Interviewer: The target is histone deacetylase 6, with this sequence: MAKCDHSEAVQPVPESGVNVSASCEDCGNMDENWVCLHCYKTLCGRFAKEHMLQHSSAAGHQVVLSAADLSTWCYGCDSYVDNDKTQAAKDSAHASKFGN

The starting minibinder is: QNLIERLVDIYVDWVVERAKKNGIDDFDEKEIRKAIEESVKSGEYNEVRTVEASRGSEKYELIFVIESNGLLGFNAKKLQ

Designer: All structures and binding effects here are a model's predictions, not measurements.

Interviewer: The first design is K21D/V48H. Binder K21 grazes target D31, and V48, in a loop, rests on target Y80. What happens?

Designer: The pair is expected to reduce affinity sharply, and the model finds no reliable binding pose. Aspartate may repel D31, or histidine may suit Y80 poorly, but the effects cannot be separated. The starting design stays.

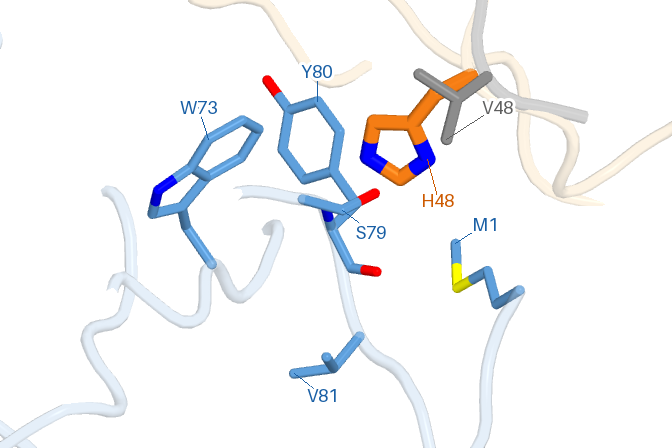
V48H overlaid on the earlier pose near target W73, S79 and Y80, with the old side chain gray, the new one orange and target residues blue. Each close-up shows one of several predicted models, with close polar atoms joined by dashes; the discussion ignores those that don't recur across predictions.

Interviewer: What about G73L? This strand 3 glycine lightly touches target D69, S71 and Y80.

Designer: It is computed to be highly unfavorable. No convincing complex forms, perhaps because a bulky side chain has no room there.

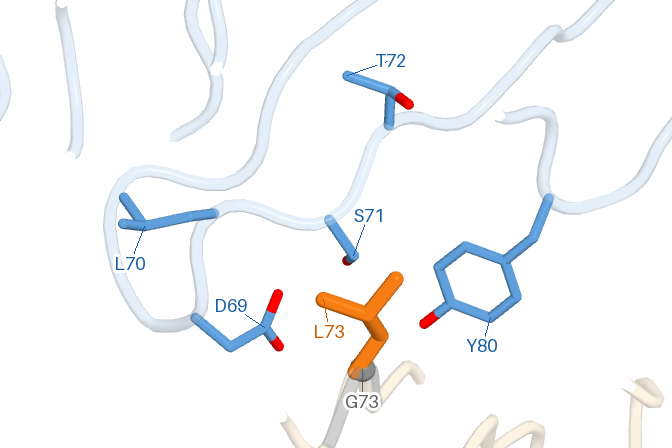
G73L overlaid on the earlier pose, near target D69, S71 and Y80.

Interviewer: And L71Y/F74L, in the same strand? L71 brushes target D69, while F74 lies against target F47 and makes backbone hydrogen bonds to D69 and Y80.

Designer: The modelled interface improves, making this the best design so far. Y71 touches and hydrogen-bonds to target H94, and L74 keeps the phenylalanine's contacts. Binder L62 and K77 gain contact with target F47 and R46, respectively. Either mutation could be responsible, and both carry forward.

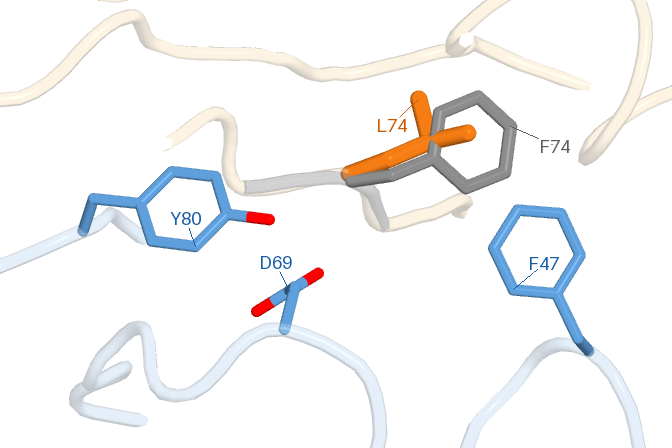
F74L with target F47, D69 and Y80.

Interviewer: In strand 2, I63 sits against target W73 and Y80. What does I63L do?

Designer: It is expected to reduce affinity. Leucine keeps W73 but loses Y80, and binder K77 trades its target R46 contact for a hydrogen bond to the D78 backbone. Isoleucine's branching probably fits the aromatic pair better.

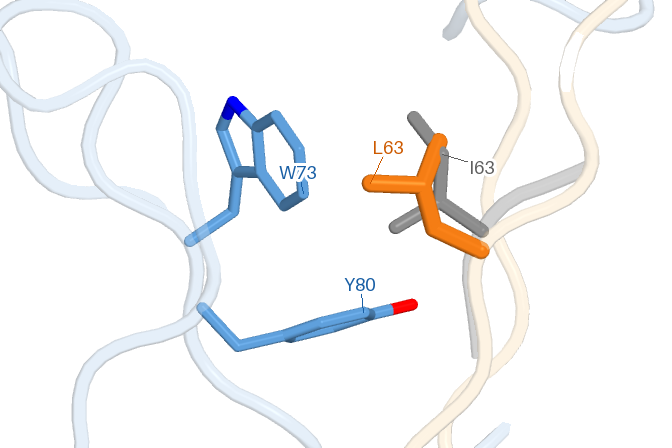
I63L with target W73 and Y80.

Interviewer: How about E67Y/Y71F? E67, in strand 2, touches target S71 and forms a salt bridge with K90, close to the like-charged D82. Binder Y71 hydrogen-bonds to target H94.

Designer: Predicted affinity is about the same, so neither is kept. Y67 meets target M1 and S71, F71 meets target H94 and F98, and binder N46 loses M1. Added packing and relief from repulsion may offset the lost polar bonds.

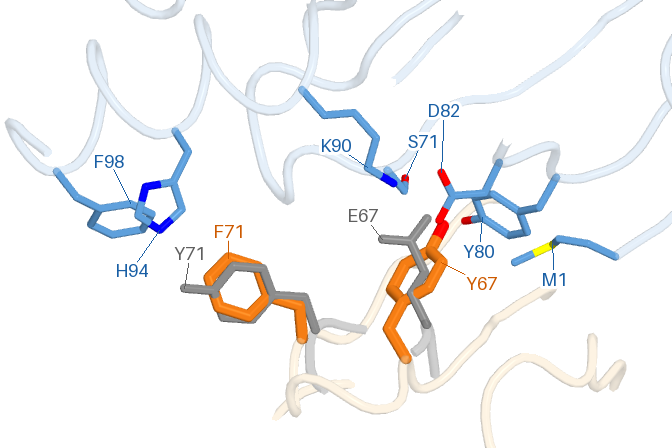
E67Y/Y71F with target M1, S71, D82, K90, H94 and F98.

Interviewer: What if V48, the loop residue resting on target Y80, takes the mutation V48Y?

Designer: That design is less likely to bind, by the model. Tyrosine reaches target S79 as well as Y80, but binder N75 loses its packing against Y80. The larger ring may disturb the neighboring fit.

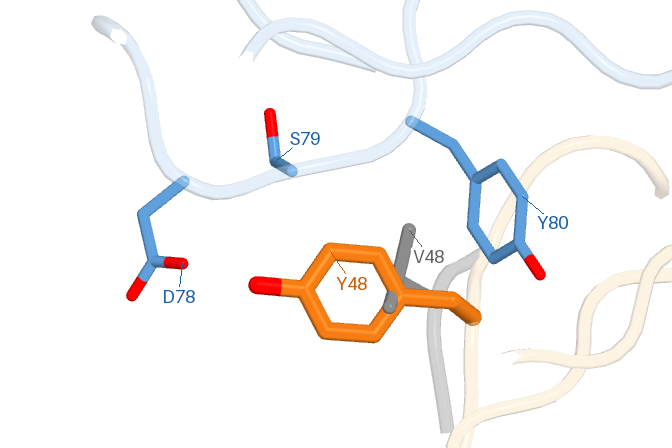
V48Y with target D78, S79 and Y80.

Interviewer: F64, in strand 2, only skims target Y80. How does F64R fare?

Designer: Predicted binding falls steeply, with no dependable pose. So slight a contact doesn't explain that; the phenylalanine may support the binder's own fold.

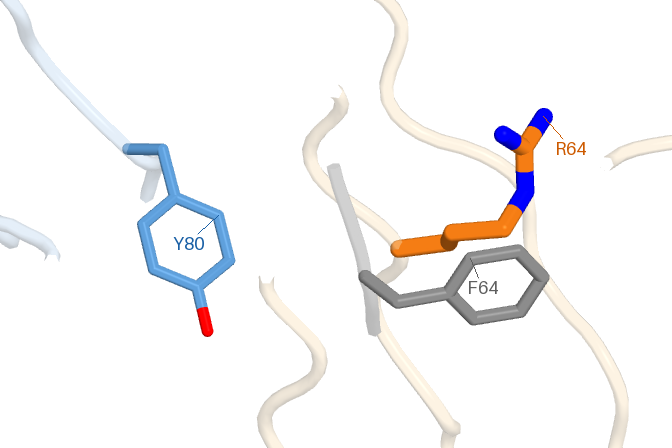
F64R overlaid on the earlier pose, beside target Y80.

Interviewer: And A76I, where the strand 3 alanine meets target F47?

Designer: The modelled interface deteriorates badly. Isoleucine still touches F47, and binder E67 gains target M1, but binder N22 loses its hydrogen bond to target E32, and V48 leaves target Y80. The extra bulk probably shifts the binder.

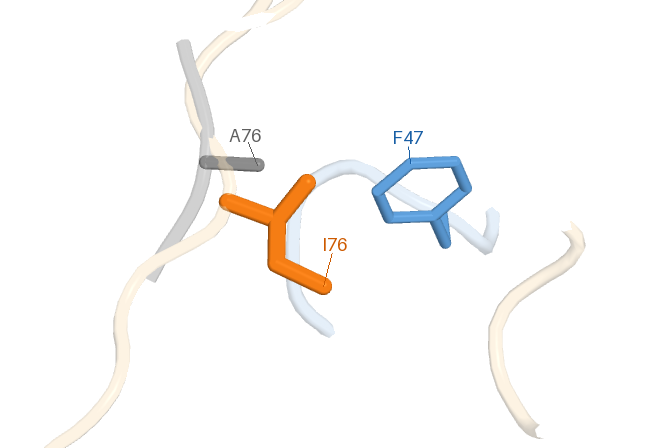
A76I with target F47.

Interviewer: Its neighbor N75 nestles among target W34, W73 and Y80, with a backbone hydrogen bond to Y80. What comes of N75R?

Designer: It is computed to be unfavorable. Arginine retains those contacts, and binder Y60 gains target R46. However, binder L62 loses target F47, and K77 loses packing against target R46 and D78. The long, charged side chain may unsettle its surroundings.

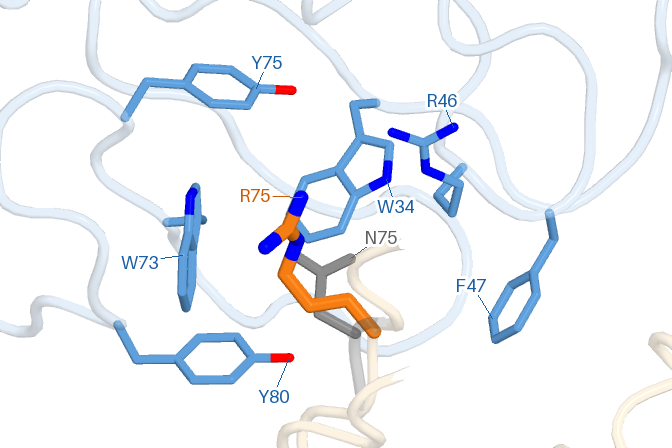
N75R with target W34, R46, F47, W73 and Y80.

Interviewer: L62, in strand 2, leans on target F47. What does L62G do?

Designer: It is expected to reduce affinity greatly. Glycine holds no lasting target contact, and binder K77 loses target R46. A salt bridge from binder K21 to target D31 and a backbone hydrogen bond from binder A76 to R46 appear, but seemingly cannot replace the hydrophobic cover on F47. Glycine may also loosen the strand.

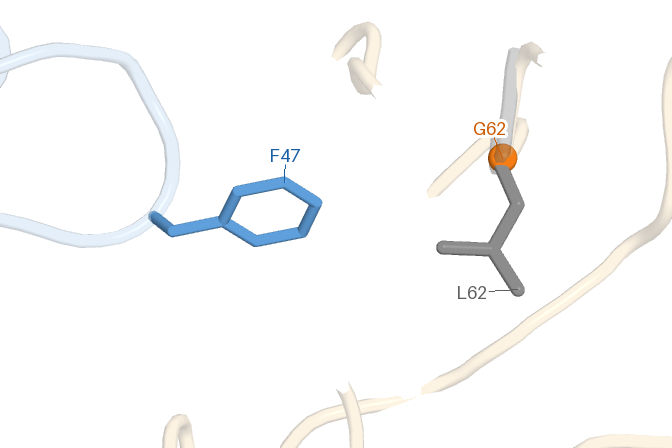
L62G with target F47.

Interviewer: In helix 1, R18 forms salt bridges with target E32 and D69. What about R18Q?

Designer: The design is far less likely to bind, by the model. Glutamine makes no stable target contact, and binder N22 also lets go of E32. This acidic patch appears to need a long, positive side chain.

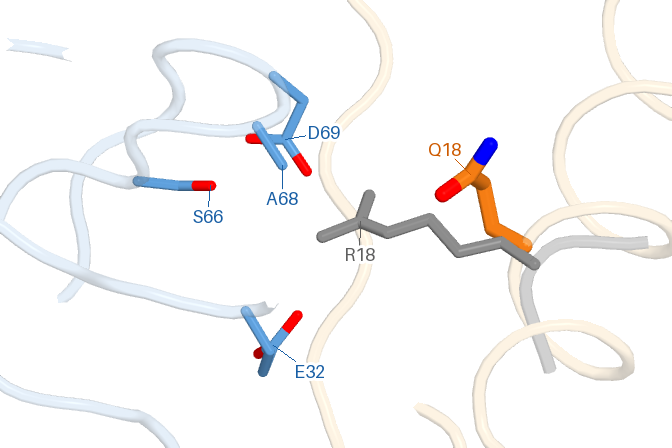
R18Q with target E32, S66, A68 and D69.

Interviewer: Next is I63S/L74Y. I63 contacts target W73 and Y80, while L74 touches target F47 and has backbone hydrogen bonds to D69 and Y80.

Designer: The pair is computed to be strongly unfavorable, and the binder cannot be placed with confidence. Serine may remove needed hydrophobic surface, or tyrosine may crowd F47, or both.

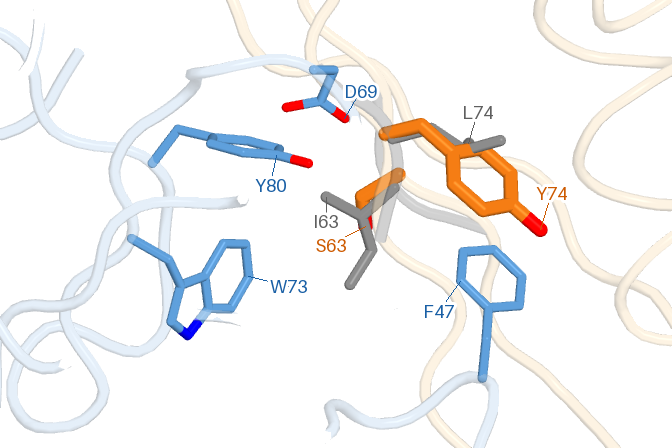
I63S/L74Y overlaid on the earlier pose, with target F47, D69, W73 and Y80.

Interviewer: What does E67N do? That glutamate touches target S71 and pairs with K90, near D82.

Designer: The modelled interface deteriorates. Asparagine only grazes K90, and binder K77 loses target R46. Giving up the salt bridge probably costs something unless other contacts compensate, as they may in E67Y/Y71F.

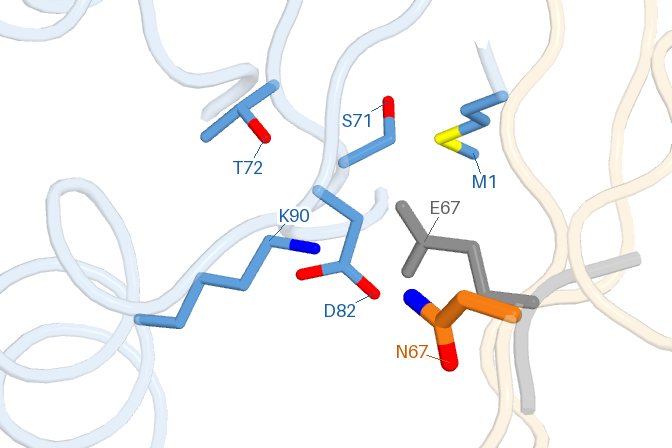
E67N with target S71, D82 and K90.

Interviewer: And Y71L, which restores the starting leucine where tyrosine touches and hydrogen-bonds to target H94?

Designer: It is expected to enhance affinity and becomes the best design so far. Leucine merely brushes target D69, while binder E67 gains target M1. These contacts don't readily explain the gain, but the H94 bond looks dispensable, and the earlier improvement now points to F74L.

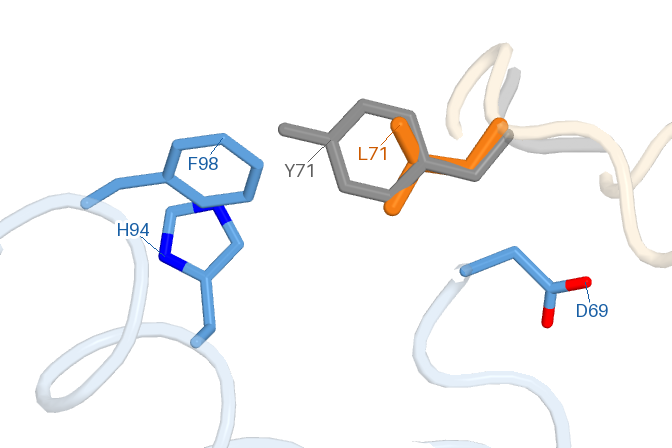
Y71L with target D69, H94 and F98.

Interviewer: How does R18F/L62I fare? It changes the arginine paired with target E32 and D69, and the leucine against target F47.

Designer: Binding is much less likely, by the model, and no trustworthy pose emerges. Losing the positive charge is a plausible cause, given R18Q, though L62I may contribute.

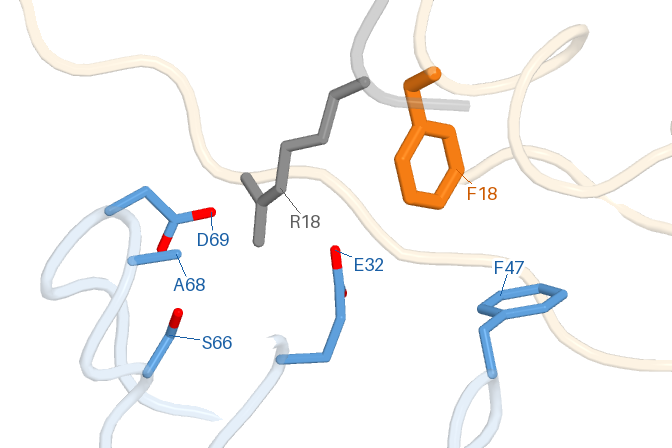
R18F overlaid on the earlier pose, with target E32, F47 and D69.

Interviewer: What about A19W/N46I? A19, in helix 1, hardly reaches target F47, and loop residue N46 shares a backbone hydrogen bond with target M1.

Designer: The modelled interface deteriorates markedly. Tryptophan lies against F47 and binder E47 hydrogen-bonds to target S79, but I46 has no lasting partner. Binder V65 and E67 lose M1, and V48 loses target Y80. Either mutation might pull that side of the interface away.

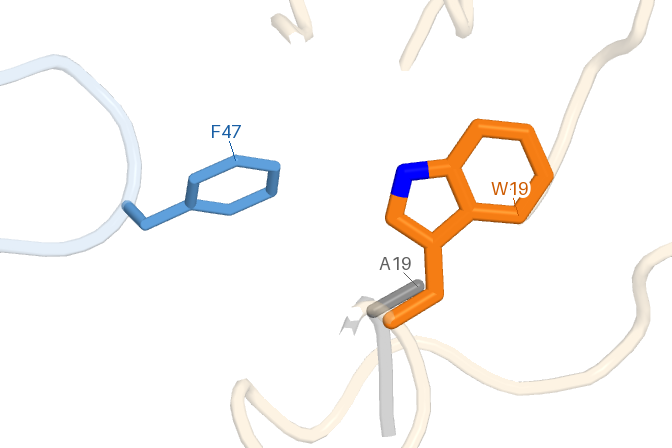
A19W with target F47.

Interviewer: Which design is best overall?

Designer: The one left after Y71L, which differs from the start only by F74L. It is predicted to bind far better than the start, with a confidently modelled interface. Leucine may let its neighbors settle more closely around target F47.

Its sequence is: QNLIERLVDIYVDWVVERAKKNGIDDFDEKEIRKAIEESVKSGEYNEVRTVEASRGSEKYELIFVIESNGLLGLNAKKLQ

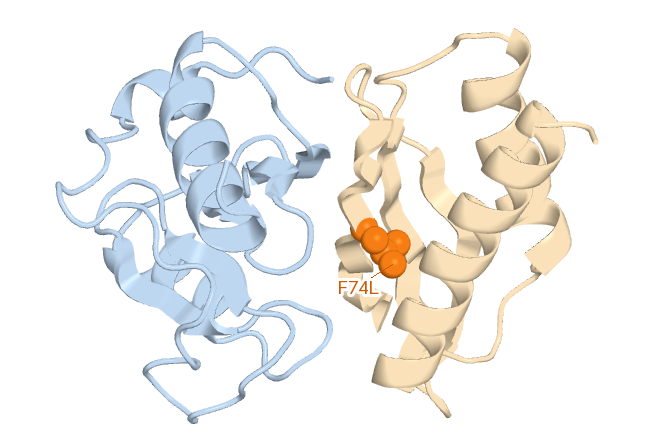
The final complex, with the target pale blue, the binder pale orange and the F74L side chain as orange spheres.

Interviewer: So what does this target want from a binder?

Designer: The predictions favor closely fitted aliphatic side chains on its aromatic surface: binder L62, L74 and a small A76 around target F47, I63 across target W73 and Y80, and V48 beside Y80. Strand 3 supplies backbone hydrogen bonds to target D69 and Y80, with glycine favored at binder position 73 and a compact asparagine at 75.

They also favor complementary charges: above all binder R18 against target E32 and D69, along with E67 against target K90. Binder K77 pairs with target D78, though no mutation tests it. They disfavor extra bulk at binder positions 48, 73, 75 and 76, stripping the side chain from 62, neutralizing 18, or putting arginine at 64. Reaching target H94 with a tyrosine at 71 brings no predicted advantage over leucine.